# Side-chain replacements in a nanobody directed at a cupin domain

The nanobody in this study covers a surface of a cupin type-2 domain-containing protein that is made mostly of loops. A stretch near the target's N-terminus presents prolines, aromatic rings and charged side chains, and residues from the C-terminal part of the chain complete the patch.

Target sequence: MTTENNTPIFPKGNPLPKEWFTGNAFLSPLIAKDKNHDFSAGAVTFEFGARTNWHTHPKGQALLVIEGNGLYQEKSKPAQRIKKGDVVNIPENIEHWHGATANSKMVHIAITNFKDDVQVTWLQPVSEQDYAEANKITED

Starting nanobody sequence: EVQLVESGGGLVQPGRSLTLSCAASGFTVSSLLMGWYRQAPGKQRELVAAIYRSGIYYADSVKGRFTISRDNAKNSIYLQMNSLRPEDTALYYCAAFDPDLMEFYWGQGTQVTVSS

This is the structural model for those sequences.
């Protein structure tokens, strides 16, 4: 009898393109927008060092952190640490980014609303300097 | 209906070249990120190359050997694979990714086998 490996709650999914993600990030789609759901939901895995570009959501986004340690930063504000069990309520049209810390992976569920069939507007990558500065923030 | 149809796979010897093609319908290839992914048996699917607007990405394992291109008139993308190695053996998928929807669209895949 072989011992069954425990499977993560959600598979890691497919590698995300580097155009909008720095480092190794993956998407496991959970709920696509359809006639019953005016939002999408996906599990996003960030390996250590990985993060999104800066971006906005026209109707906001919720991040439910289910594993590891990450970072969240709104434009013109200090970065914040986020960890397993945290919920981030991202207001509409606020420029922000999120990802894993330099030393830990991070997995979150993203629940994202649409405005006129658009859920995101992508901006520039997070520079290595800004990312390094964000990692200096100590956990509260 | 979005469809992606790959072709051009086959059995080749190490060091040889192969060109994969992907014909798209239901959208224009210039409007989405287009890419080639590959998956060997028992391995995770891996992003090999992608093209979006004027930007091109290659995985480190293929950089300098593979070239992605896009032909808007034929609504197609291609992957030129030079200096093939046994570790390039995989099922190769054409993919489109819509960054506004965070959605992938996939072809059925075309097998590339590099073996003596």
């Amino acid at each position: 009898m072989t011992t069954e490996n425990n499977t993560p709650i959600f598979p890691k999914g497919n590698p995300l393109p580097k155009e909008w993600f720095t480092g190794n990030a993956f998407l496991s789609p959970l709920i696509a927008k359809d006639k019953n759901h005016d939002f999408s939901a996906g599990a996003v895995t960030f390996e250590f060092g990985a993060r999104t570009n800066w971006h906005t959501h026209p109707k906001g986004q919720a991040l439910l952190v289910i594993e590891g340690n990450g970072l969240y930063q709104e434009k013109s504000k200090p970065a914040q640490r986020i960890k397993k069990g945290d919920v981030v309520n991202i207001p509409e049209n606020i420029e922000h980014w999120h990802g894993a810390t330099a030393n830990s992976k991070m997995v979150h569920i993203a629940i994202t609303n649409f405005k006129d069939d658009v859920q995101v507007t992508w901006l520039q990558p997070v520079s290595e300097q800004d990312y390094a500065e964000a990692n200096k923030i100590t956990e509260d | 209906e979005v469809q992606l149809v790959e072709s051009g796979g086959g059995l080749v010897q190490p060091g040889r070249s192969l060109t994969l093609s992907c014909a798209a319908s239901g959208f224009t290839v210039s409007s989405l990120l287009m890419g080639w992914y590959r998956q060997a048996p028992g391995k995770q699917r891996e992003l090999v190359a992608a093209i979006y607007r004027s930007g091109i990405y290659y995985a480190d394992s293929v950089k300098g050997r593979f070239t992605i291109s896009r032909d808007n008139a034929k609504n197609s993308i291609y992957l030129q694979m030079n200096s093939l190695r046994p570790e390039d053996t995989a099922l190769y998928y054409c993919a489109a990714f819509d960054p506004d929807l965070m959605e992938f669209y996939w072809g059925q895949g075309t097998q590339v086998t590099v073996s003596s």

Residues are numbered sequentially along each chain, not by an antibody convention. In the starting model, binder Leu33 in CDR1, Tyr52 and Tyr57 in CDR2, and Phe97 and Pro99 in CDR3 gather around the target segment from Leu16 to Trp20. Further along CDR3, Leu101, Met102 and Phe104 reach target Asn14, Phe21, Leu27, Phe114 and Gln119. The binder's framework adds Tyr37 and Trp106, which meet target Pro15 and Asn14, respectively.

All structures, and all gains, losses and ties in affinity, are computed rather than measured. Each trial makes a replacement in the template, meaning the best design so far, and is judged against it.

## 1. Phe97Tyr

Phe97Tyr, in CDR3, is expected to reduce affinity. In the template, the phenyl ring rests against a nonpolar cluster formed by target Leu16, Pro17 and Trp20. The variant cannot be placed reliably on the target, so its contacts are unknown, but the added hydroxyl may be costly to bury among these side chains. Phenylalanine is kept.

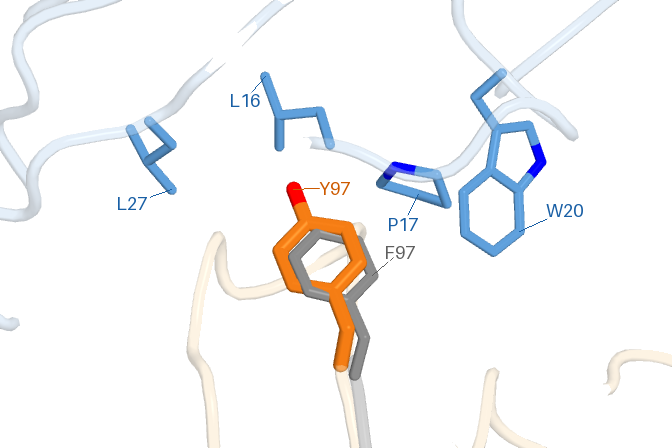
Phe97Tyr is shown with the old side chain in gray, the new one in orange, and target Leu16, Pro17, Trp20 and Leu27 in blue. Throughout, dashed lines are the polar contacts of just the one model drawn; a bond that most other predictions lack is treated as absent in the text.

## 2. Phe97Trp

With Phe97Trp, predicted affinity is also lower. No dependable binding arrangement emerges to show whether the contacts with target Leu16, Pro17 and Trp20 survive. Tryptophan and tyrosine are both larger than phenylalanine and both carry a polar group, so crowding or polarity could account for either result. The template is unchanged.

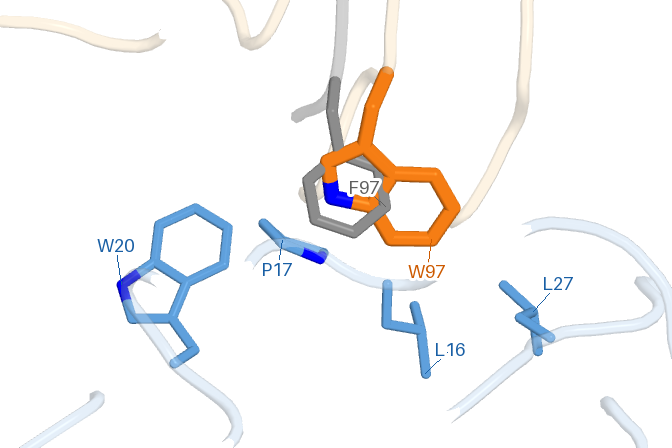
Phe97Trp is drawn beside target Leu16, Pro17, Trp20 and Leu27.

## 3. Pro99Val

The CDR3 replacement Pro99Val lowers predicted affinity and is not retained. The proline ring lies against target Trp20, whereas the valine variant has no trustworthy model of the complex. Valine is similarly nonpolar, but it branches close to the backbone and may fit this part of the binder loop less well.

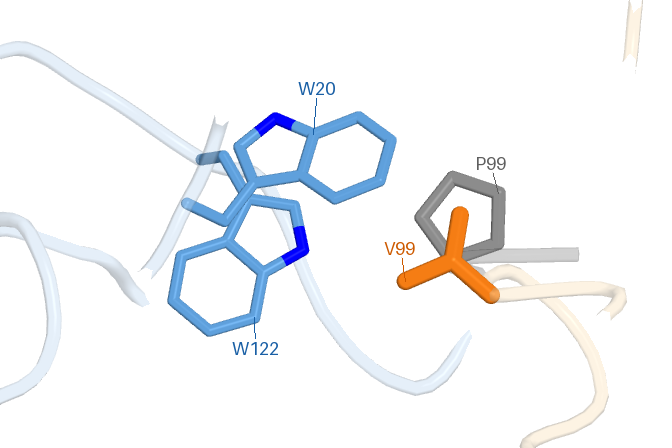
Pro99Val appears with target Trp20 and Trp122.

## 4. Leu33Asp

Leu33Asp, in CDR1, is expected to enhance affinity greatly. Leucine makes nonpolar contact with target Pro17 and Trp20, while aspartate instead forms a hydrogen bond to Trp20, whose indole NH is a suitable donor for a carboxylate. Binder Tyr52 also changes partners, leaving target Trp20 to lie against Pro17 and Lys18 and to hydrogen-bond with the Lys18 backbone.

The new hydrogen bonds plausibly outweigh the cost of placing a negative charge near target Glu19. The Asp33 design becomes the template.

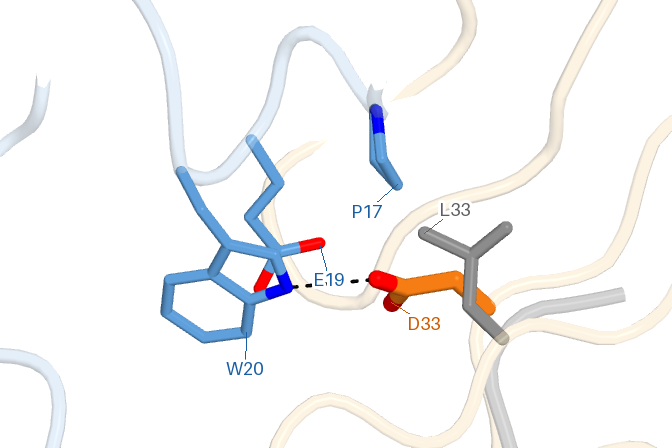
Leu33Asp is shown next to target Pro17, Glu19 and Trp20.

## 5. Asp33Ile

Predicted affinity is much lower with Asp33Ile. Isoleucine removes the like charge near target Glu19, but it cannot accept the hydrogen bond from target Trp20. The variant's position on the target is uncertain, although the poor showing of both leucine and isoleucine relative to aspartate suggests that this site favors a polar partner. Asp33 stays in the template.

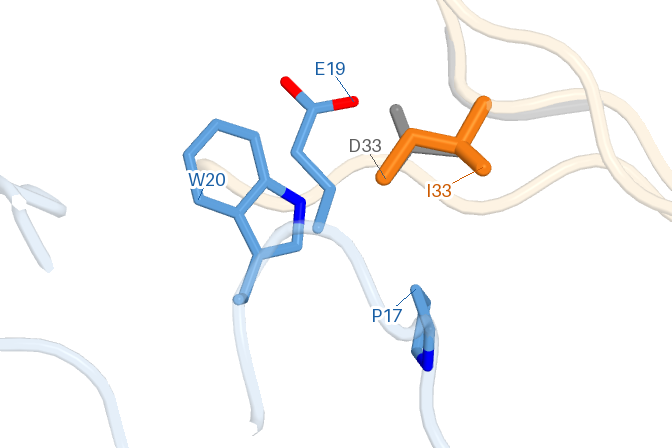
Asp33Ile is superimposed on the earlier design's pose, with target Pro17, Glu19 and Trp20.

## 6. Pro99Gly

Pro99Gly leaves predicted affinity essentially unchanged. In the current template, the proline touches target Trp20 and its backbone forms a hydrogen bond to target Trp122. Glycine gives up the ring contact but keeps that bond, which suggests that the proline side chain is dispensable here. With no clear gain, the template retains proline.

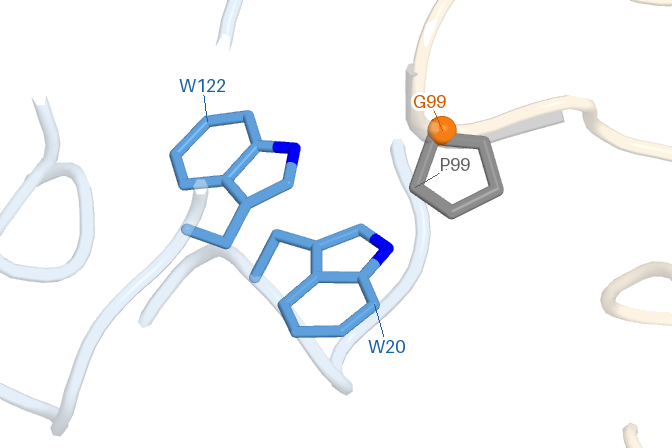
Pro99Gly is drawn with target Trp20 and Trp122.

## 7. Tyr52Phe

In CDR2, Tyr52Phe is expected to reduce affinity sharply. The tyrosine runs along target Pro17, Lys18 and Glu19 and hydrogen-bonds to the Lys18 backbone. Phenylalanine lacks only the hydroxyl, yet the variant yields no reliable complex. That hydroxyl probably anchors the ring to the target loop, and the template keeps it.

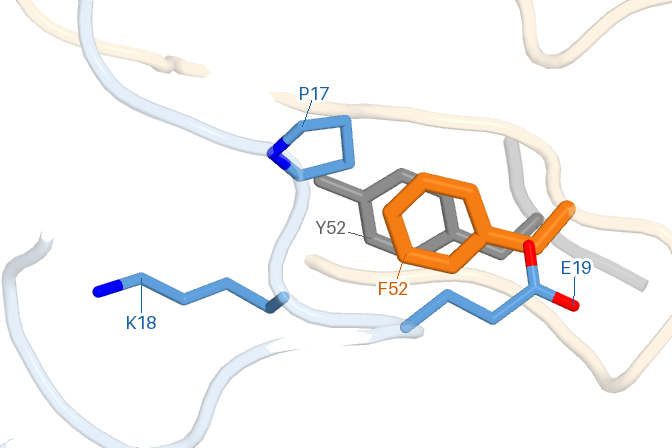
Tyr52Phe appears alongside target Pro17, Lys18 and Glu19.

## 8. Phe104Arg

Phe104Arg, late in CDR3, brings a large drop in predicted affinity and is discarded. The template's phenylalanine contacts target Asn14 and Leu16, while the arginine's contacts cannot be assigned with confidence. A flexible, charged side chain is likely a poor substitute for a flat ring that covers a leucine.

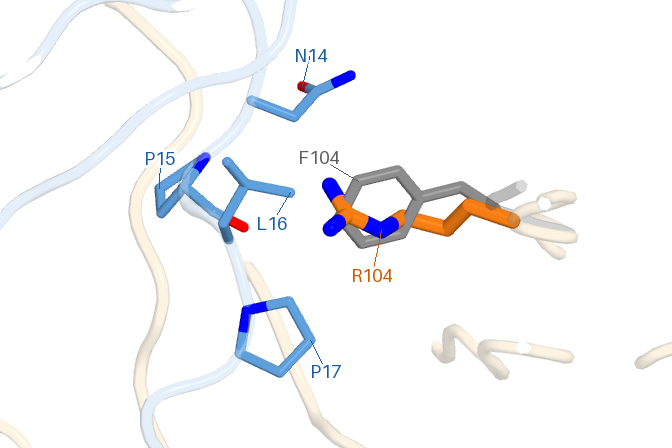
Phe104Arg is overlaid on the earlier design's pose, near target Asn14, Pro15, Leu16 and Pro17.

## 9. Phe97Met

For Phe97Met, predicted affinity is far lower. In this template the ring sits against target Leu16 and Pro17, and the methionine variant has no well-defined binding mode. Since methionine is also nonpolar, hydrophobicity alone seems insufficient. Together with the tyrosine and tryptophan results on the starting design, this points to a preference for the size and shape of phenylalanine, which remains in place.

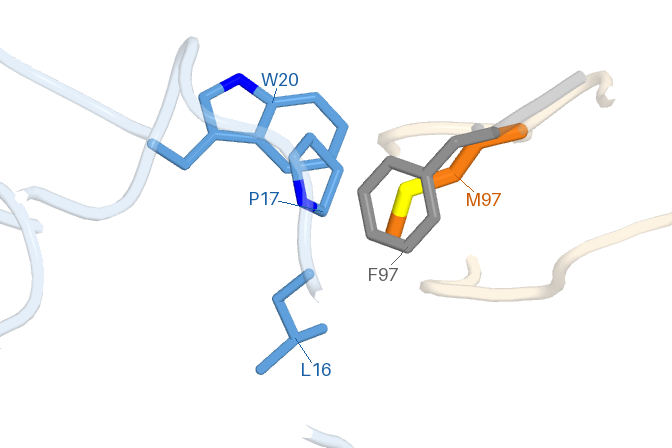
Phe97Met is shown with target Leu16, Pro17 and Trp20.

## 10. Ser54Asn

The CDR2 replacement Ser54Asn is expected to reduce affinity. Serine fits closely against target Glu19, whereas asparagine, despite being larger, only grazes it. The amide may be harder to accommodate at such short range than a small hydroxyl. Serine is retained.

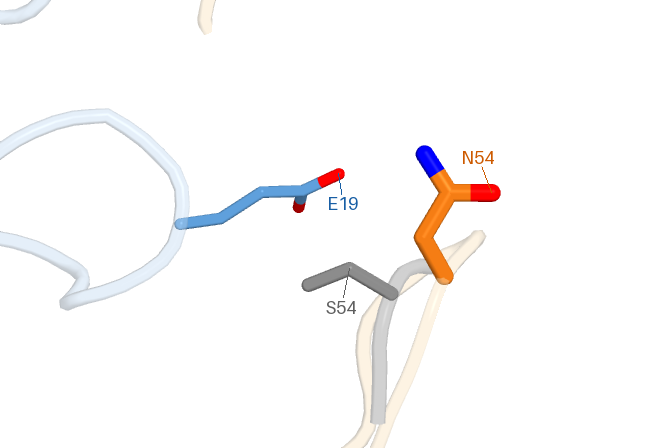
Ser54Asn is drawn next to target Glu19.

## 11. Asp33Gln

Asp33Gln gives lower predicted affinity and is not carried forward. Glutamine avoids the like charge near target Glu19 and touches target Pro17 and Trp20, but the hydrogen bond to Trp20 disappears. Binder Tyr52 returns to target Trp20, losing its contacts with Pro17 and Lys18 and its bond to the Lys18 backbone.

This pattern resembles the one seen with the original leucine. Polarity alone therefore appears inadequate, and the short carboxylate of aspartate may be what supports both its own hydrogen bond and the placement of binder Tyr52.

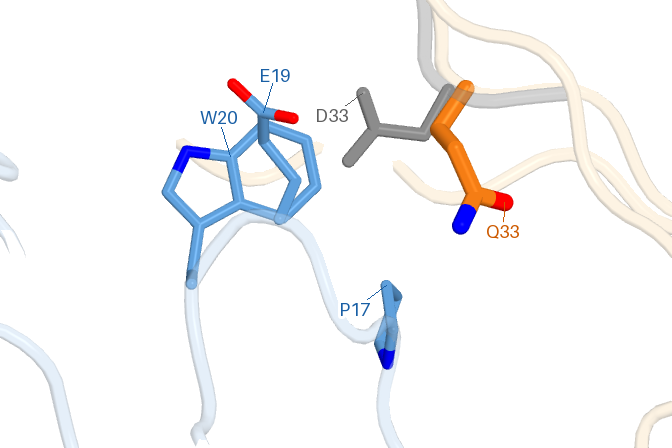
Asp33Gln appears with target Pro17, Glu19 and Trp20.

## 12. Met102Glu

A steep fall in predicted affinity follows Met102Glu in CDR3. Methionine lies among target Phe21, Gln119 and Trp122, while glutamate meets target Val120 and Trp122. Nearby, binder Asp100 loses contact with target Val118, and the backbone of binder Leu101 loses its hydrogen bond to target Gln119. A carboxylate probably suits these aromatic surroundings poorly and unsettles the adjacent part of the loop. The template keeps methionine.

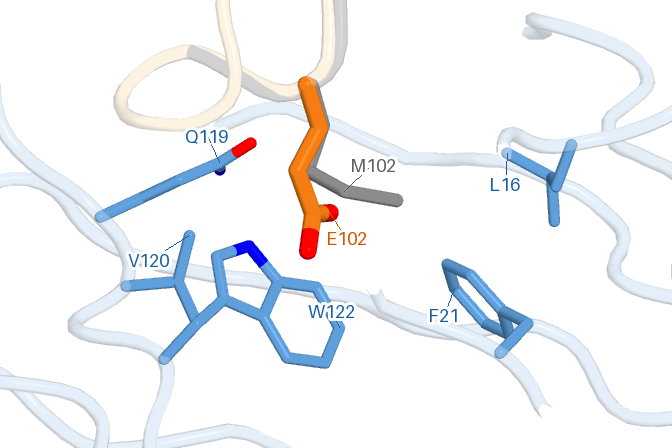
Met102Glu is shown among target Leu16, Phe21, Gln119, Val120 and Trp122.

## 13. Tyr52Asp

Tyr52Asp is expected to reduce affinity greatly and is set aside. Aspartate loses the tyrosine's contacts with target Pro17 and Lys18, including the backbone hydrogen bond, and touches only target Glu19, which has the same charge. In CDR3, binder Asp100 and Leu101 also lose contact with target Val118 and Asp117, respectively. Read with Tyr52Phe, the result suggests that the position needs both a ring and a hydrogen-bonding group at its tip.

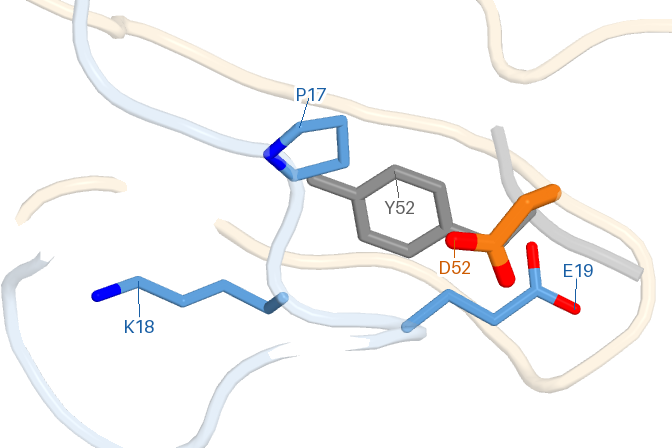
Tyr52Asp is drawn beside target Pro17, Lys18 and Glu19.

## 14. Asp100Lys

With Asp100Lys in CDR3, predicted affinity is higher. Both residues touch target Val118 and form a backbone-to-backbone hydrogen bond with target Gln119, so the local contacts do not explain the gain. Elsewhere, the close approach of like charges between binder Asp33 and target Glu19 is no longer present. That relief may contribute, as may the switch to a positive charge in the vicinity of target Asp117, although no salt bridge is modelled. This design becomes the template.

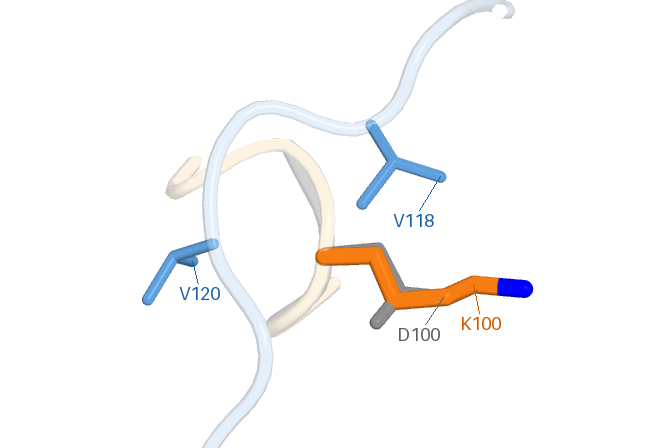
Asp100Lys appears next to target Val118 and Val120.

## 15. Pro99Lys

Pro99Lys lowers predicted affinity, leaving the template as it is. Lysine preserves the contact with target Trp20 and the backbone hydrogen bond to target Trp122, and it also lies against Trp122, so lost contacts are not the explanation. Because glycine is tolerated while valine and lysine are disfavored, a side chain that projects further than the compact proline ring may carry a cost.

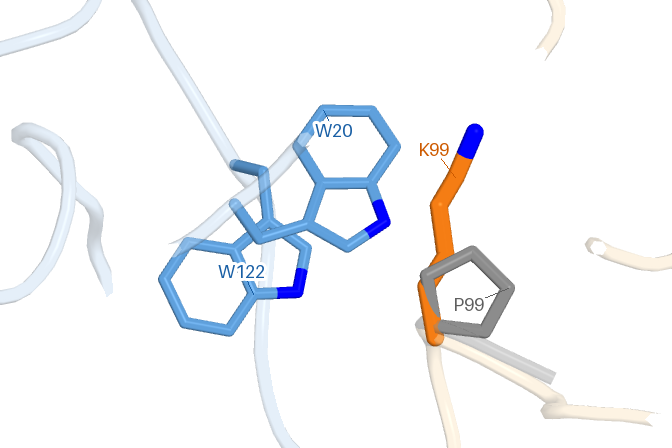
Pro99Lys is shown with target Trp20 and Trp122.

## The final design

The best design overall carries Leu33Asp and Asp100Lys. Its predicted affinity is much higher than that of the starting nanobody, and its interface is modelled with confidence.

Final nanobody sequence: EVQLVESGGGLVQPGRSLTLSCAASGFTVSSLDMGWYRQAPGKQRELVAAIYRSGIYYADSVKGRFTISRDNAKNSIYLQMNSLRPEDTALYYCAAFDPKLMEFYWGQGTQVTVSS

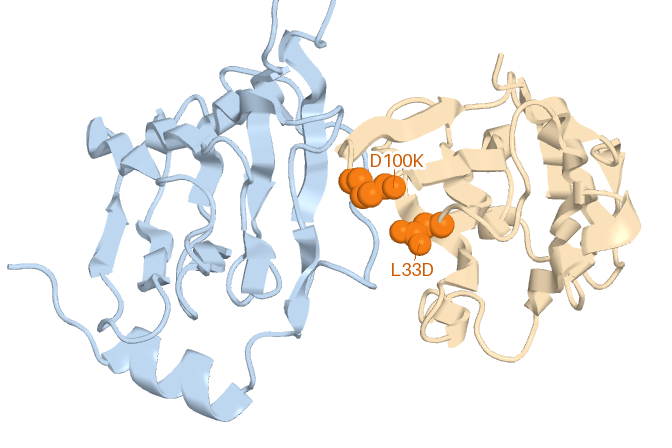
The whole final complex is shown with the target in pale blue, the binder in pale orange, and the side chains introduced by Leu33Asp and Asp100Lys as orange spheres.

## What the target favors in a binder

Along the target loop from Pro17 to Trp20, the predictions favor precisely placed hydrogen bonds. Binder position 33 does best with aspartate, which bonds to target Trp20, and position 52 with tyrosine, which covers the loop and bonds to the backbone of target Lys18. The small binder Ser54, hydrogen-bonded to target Glu19 in the final model, is preferred over asparagine.

In CDR3, the predictions favor nonpolar side chains of matching shape: binder Phe97 against target Leu16 and Pro17, binder Phe104 against target Asn14 and Leu16, and binder Met102 beside target Phe21 and Trp122. The backbone of binder residues 99 to 101 supplies hydrogen bonds to target Gln119 and Trp122. Within that stretch, proline or glycine suits position 99, and lysine is preferred over aspartate at 100.

On the binder, the predictions argue against aliphatic residues or glutamine at 33, phenylalanine or aspartate at 52, larger rings or methionine at 97, and valine or lysine at 99. They also strongly disfavor the charges tried at its nonpolar contacts, glutamate at 102 and arginine at 104.